User: The target is the glycosyl hydrolase-like 10 domain-containing protein from Enterobacterales.

Target sequence: MALAGAALIAAGMLFSCTSKAPKSLVTPPNAAAVKAGQAHREPVRGVWLTTVSRLDWPPVGSIIASTPESRITQQKLALIAKLDNLQRLGINTVFFQVKPDGTALWRSDILPWSDMLTGKIGEYPGYDPLQFMLDEAHKRGMKVHAWFNPYRVSVNTKPSTIAELNNTLTQVPASVFVLHRNWIRTASDRFVLDPGIPEARDWITSIVAEVVQNYPIDGVQFDDYFYTETASSPLNDNETFRRYGQGYASKGDWRRHNTQQLIARFPPPSKSSIRTSSLA

Starting minibinder: STWTLSIDAPLDLTKKTIVRNGRRRIHLFDVTVEGVPLTLVVVEEGPGVEPNAYSKQDIVNPDDAEVDGDVITFRVRLDPDDDEEVELTVTRD

All structures and binding effects here are model predictions, not experimental findings.

How does the binder substitution Y54V fare?

Advisor: Y54V is strongly disfavored by the calculation. In the starting binder, Y54 on strand 5 packs against target V178 and R181 and hydrogen-bonds to the V178 backbone. With valine, no reliable binding pose emerges, plausibly because it lacks both the ring's reach and the hydroxyl.

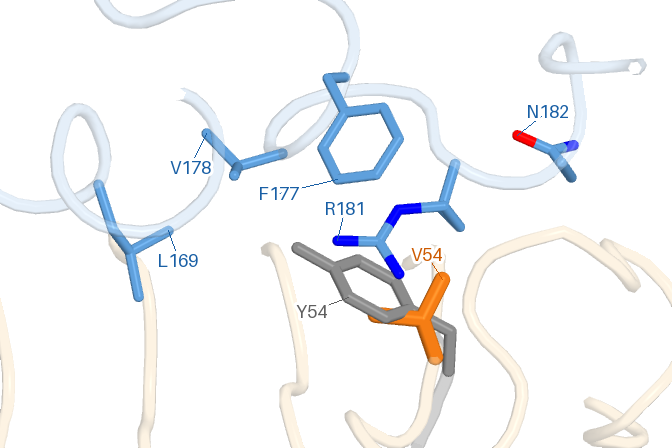
Y54V is laid onto the earlier pose, with the old side chain gray, the new one orange, and target residues including V178 and R181 blue. Throughout, dashed lines are the polar contacts of just the one model drawn; the description keeps to bonds found in a majority of the models.

User: What about L28P, Y54T and I59V together?

Advisor: This candidate is predicted to destabilize the complex greatly. It alters Y54 along with L28 on strand 3, which rests on target L169, and the loop residue I59, which meets target F177 and F191. The model cannot place it confidently. Proline may disrupt the strand and smaller side chains may lose packing, but these effects are not separated.

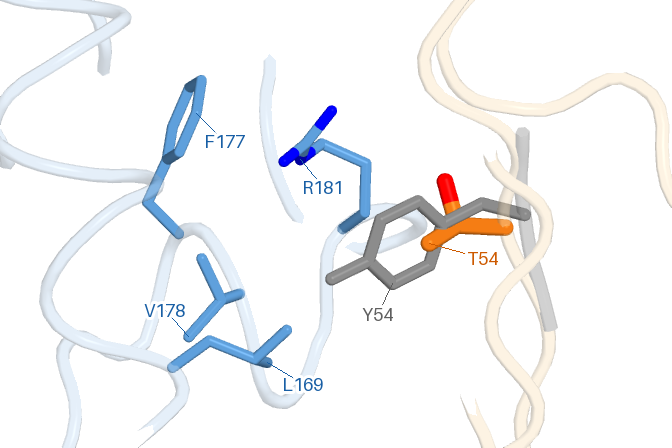
Y54T is overlaid on the earlier pose beside target L169, F177, V178 and R181.

User: And T39P?

Advisor: The calculation disfavors T39P. Binder T39, on strand 4, has no persistent target contact, yet the pose becomes uncertain. Proline lacks the backbone NH used in strand pairing, so the cause may lie in the binder's fold.

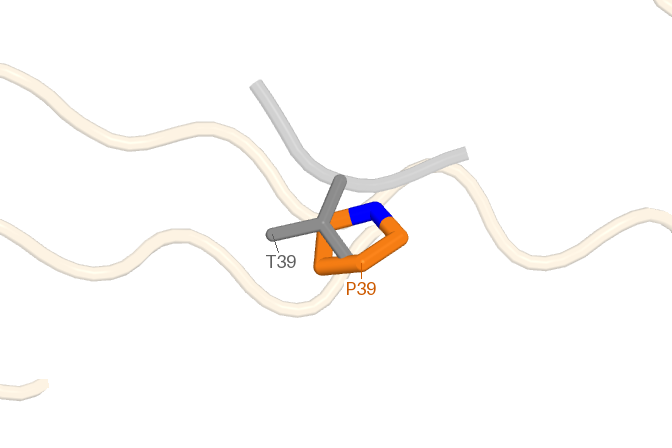
T39P is shown with no target residue close enough to draw.

User: What happens with R20V, Y54M and S55Y?

Advisor: The combination is strongly disfavored. Binder R20 on strand 2 only grazes target V172, and S55 on strand 5 has no regular partner. No dependable pose results. Losing the Y54 ring and hydrogen bond is a likely cause, though the other substitutions may contribute.

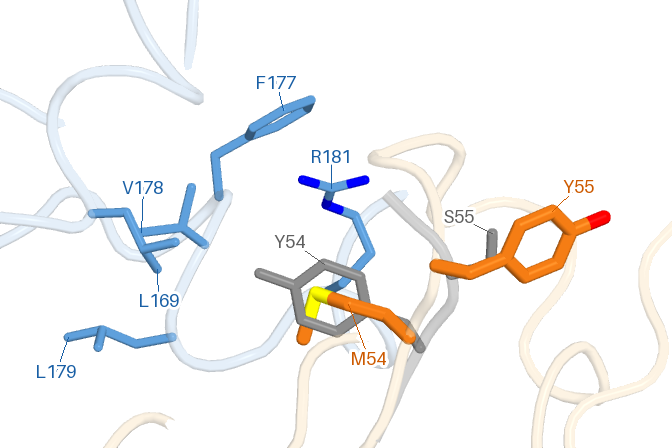
Y54M and S55Y are laid onto the earlier pose near target V178, L179 and R181.

User: How does Y54T do alone?

Advisor: Y54T is predicted to destabilize the complex sharply, again leaving no trustworthy pose. Threonine has a hydroxyl, but is probably too short to reach the target V178 backbone or cover R181 as tyrosine does. The starting design remains the running best.

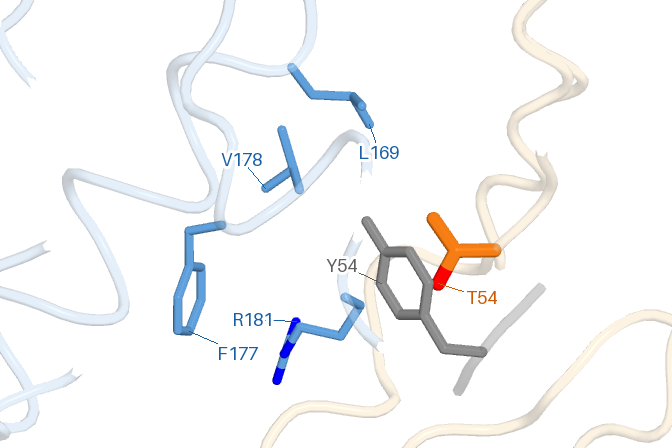
Y54T appears with target L169, F177, V178 and R181.

User: What does R24Y do?

Advisor: R24Y is strongly favored by the calculation and gives the new running best. On strand 3, arginine packs only against target L179. Tyrosine keeps that contact, adds packing with target H180 and W203, and hydrogen-bonds to H180. A ring with a polar tip seems well suited to this partly aromatic patch.

Elsewhere, binder N21, N52 and K56 gain packing with target V172, N182 and L169, respectively. Binder E45 loses its hydrogen bond to target H180, and N52 its bond to the target L179 backbone.

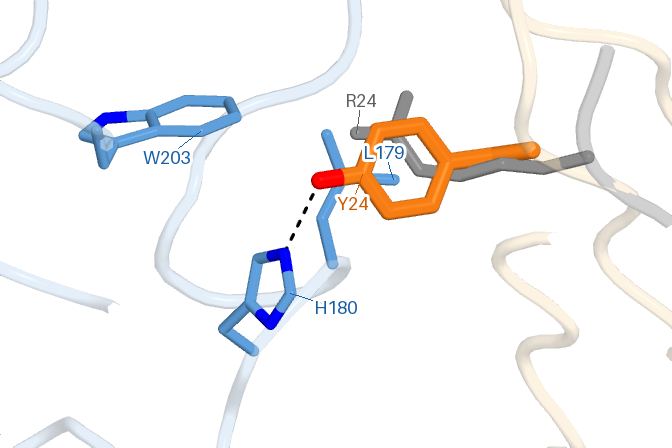
R24Y is shown with target L179, H180 and W203.

User: With Y24 carried forward, what about N21Q?

Advisor: N21Q leaves predicted stability essentially unchanged and is not kept. In the running best, N21 on strand 2 lies against target V172 and P173 and hydrogen-bonds to the A174 backbone. Glutamine preserves these contacts and adds a bond to the target Q171 backbone, without evident benefit. Either amide seems to fit.

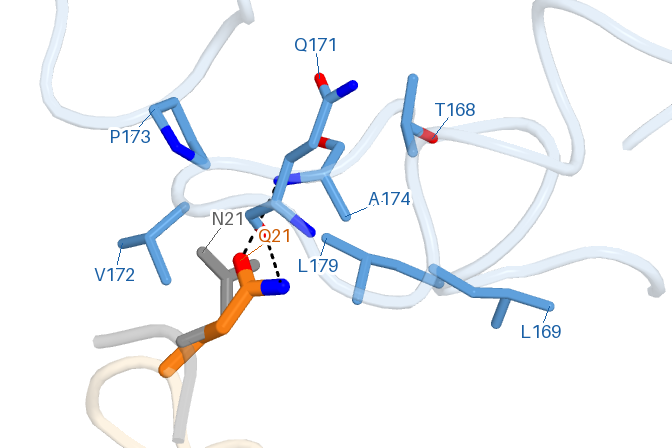
N21Q is shown among target residues including Q171, V172, P173 and A174.

User: How about I26Y?

Advisor: The calculation strongly disfavors I26Y. Binder I26 on strand 3 contacts target L179, and tyrosine reaches target L169 as well. However, the pose shifts, separating binder V19 from target T170 and binder V43 from target L179. The larger ring may fit only by displacing its neighbors.

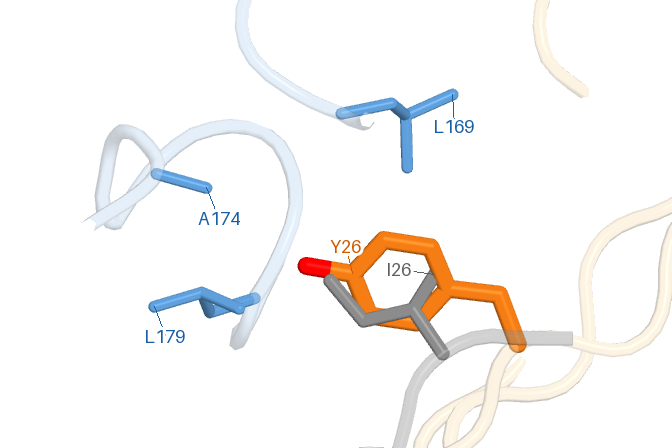
I26Y appears beside target L169, A174 and L179.

User: And I26H with L28R and V31A?

Advisor: Together they are predicted to destabilize the complex severely, and no confident placement is found. All sit on strand 3, where I26 and L28 meet target L179 and L169, respectively, while V31 has no lasting target contact. Polar or charged groups probably suit those leucines poorly, but no single substitution can be blamed.

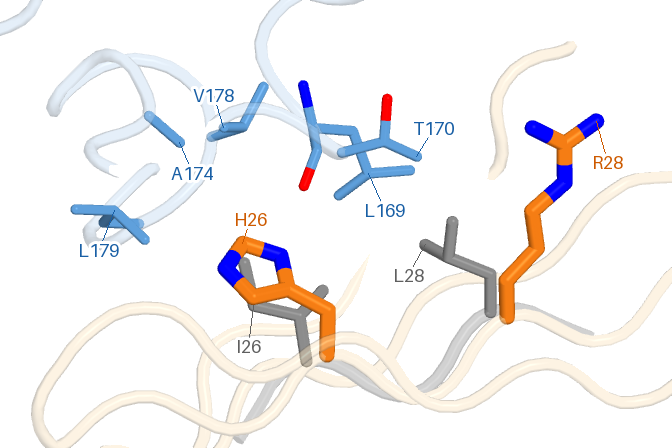
I26H and L28R are shown with target residues including L169, T170 and L179.

User: What comes of V60W?

Advisor: V60W is predicted to stabilize the complex and joins the running best. Valine at this loop position has no consistent target contact in the preceding design, whereas tryptophan reaches target I162, T186 and F191. Its broad nonpolar surface apparently outweighs the loss of binder I59 packing against target F177 and F191.

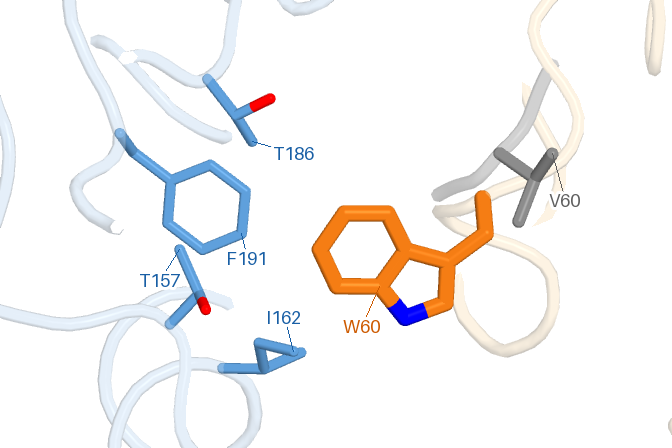
V60W is shown with target T157, I162, T186 and F191.

User: What about D58Y in the same loop?

Advisor: D58Y is heavily disfavored by the calculation. Binder D58 has no stable contact with the target, and the tyrosine candidate cannot be positioned reliably. The contacts do not explain this result.

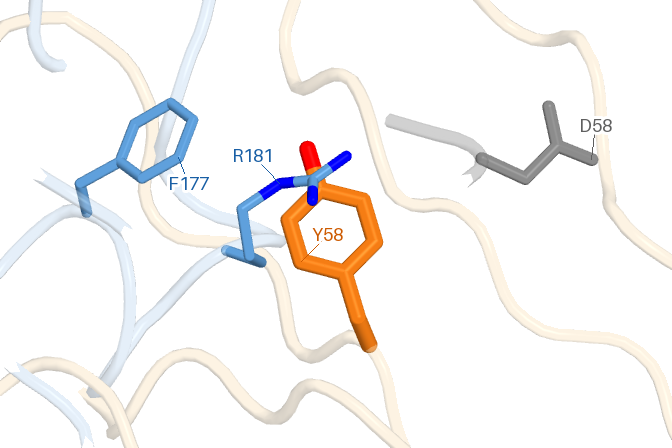
D58Y is overlaid on the earlier pose near target F177 and R181.

User: How do V19I, Y24R and Y54W fare?

Advisor: The calculation strongly disfavors this candidate. On strand 2, packing between binder position 19 and target T170 dwindles to a light touch. Binder R24 keeps the contact with target L179 and a hydrogen bond to H180, but loses packing on H180 and W203.

Binder W54 retains tyrosine's contacts and adds target N166 and L169. Elsewhere, binder N52 gains contacts while N21 and K56 lose some. Removing the Y24 ring probably contributes, so tryptophan cannot be judged separately.

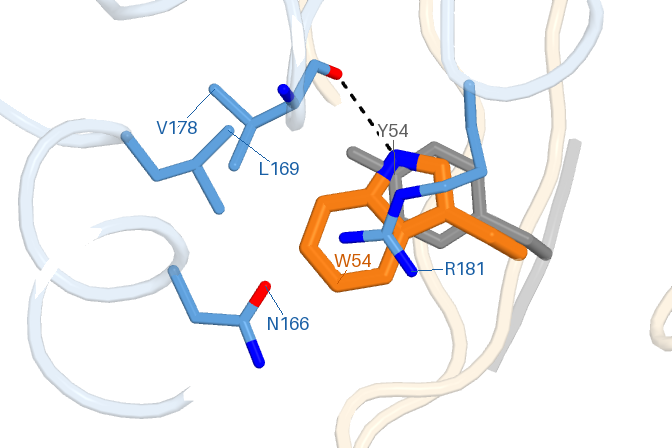
Y54W appears with target N166, L169, V178 and R181.

User: And E45N?

Advisor: E45N is predicted to destabilize the complex greatly. Both side chains only brush target H180 from a binder loop, and binder N21 loses its packing against target P173. The missing negative charge might matter, but these small contact changes do not account for so large an effect.

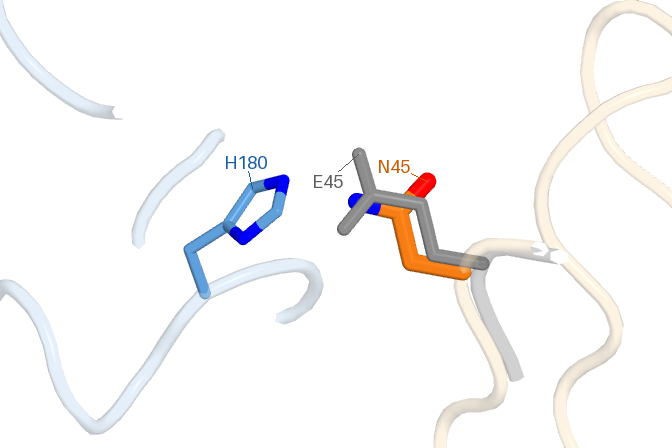
E45N is shown beside target H180.

User: What happens with S55I, D58Y and W60P?

Advisor: This combination is favored by the calculation and becomes the running best. Binder I55, like serine, only skims target R181, while Y58 gains a backbone hydrogen bond to R181. Binder P60 keeps target F191 and trades I162 and T186 for F177, R181 and I184. Packing is lost between binder N21 and target P173, and between binder V41 and target L169.

Since D58Y alone is strongly disfavored, context matters. Proline may shape the loop to accommodate tyrosine, but the credit belongs to the set.

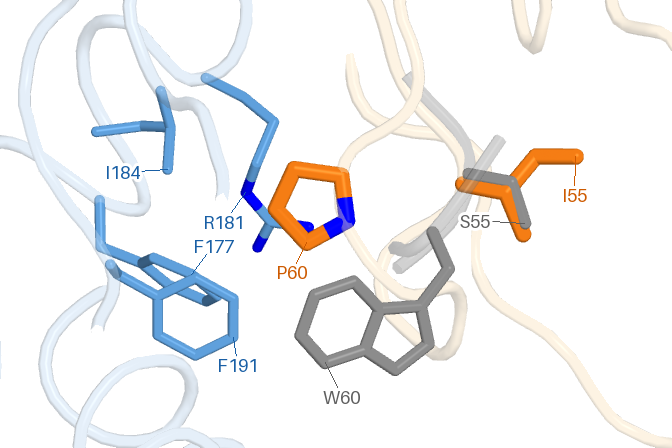
W60P and S55I are shown near target F177, R181, I184 and F191, with the old binder laid onto the new pose.

User: On that background, what does Y24R do?

Advisor: Y24R is predicted to destabilize the complex, so tyrosine stays. Arginine still touches target L179 but loses both the packing and the hydrogen bond with H180. Binder N52 picks up packing on that histidine, while binder Y58 loses its backbone bond to target R181. This isolated reversal supports a preference for tyrosine here.

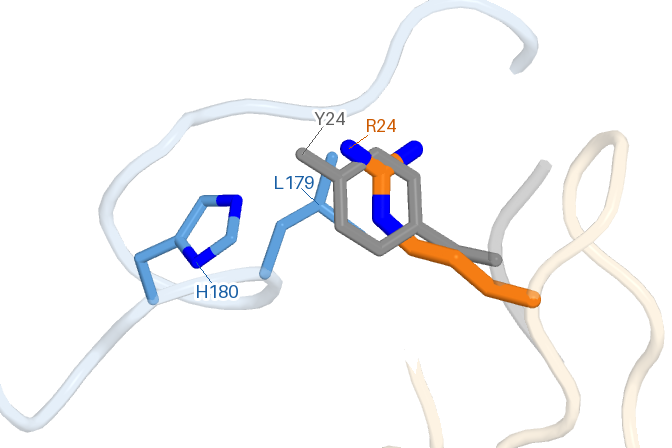
Y24R appears with target L179 and H180.

User: Which design is best overall, and what does this target want?

Advisor: The best carries R24Y, S55I, D58Y and V60P relative to the start. The calculation strongly favors it over that design and models its interface confidently.

Final sequence: STWTLSIDAPLDLTKKTIVRNGRYRIHLFDVTVEGVPLTLVVVEEGPGVEPNAYIKQYIPNPDDAEVDGDVITFRVRLDPDDDEEVELTVTRD

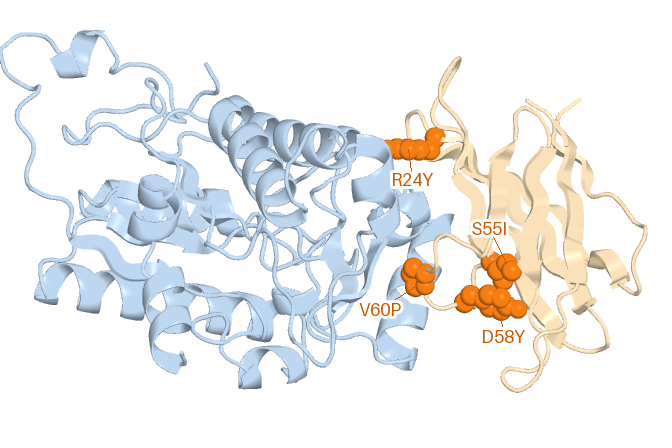
The whole final complex shows the target in pale blue and the binder in pale orange, with side chains that differ from the start as orange spheres.

The predictions favor tyrosines at binder positions 24 and 54, each combining packing with a hydrogen bond: Y24 at target L179 and H180, and Y54 at target V178 and R181. Aliphatic binder residues cover the target's leucines, with I26 and L28 on L169 and V43 on L179. Binder N21 and N52 hydrogen-bond to the target backbone, with glutamine tolerated at 21, and binder K56 engages target N166 and L169. At binder position 60, the predictions favor a nonpolar ring reaching target F191, either tryptophan or, better, proline together with I55 and Y58.

They argue against small replacements for Y54, tyrosine at 26, arginine at 24, proline at strand position 39, E45N, and D58Y alone. Polar residues at 26 and 28 also look unfavorable, although that evidence comes only from a combined substitution.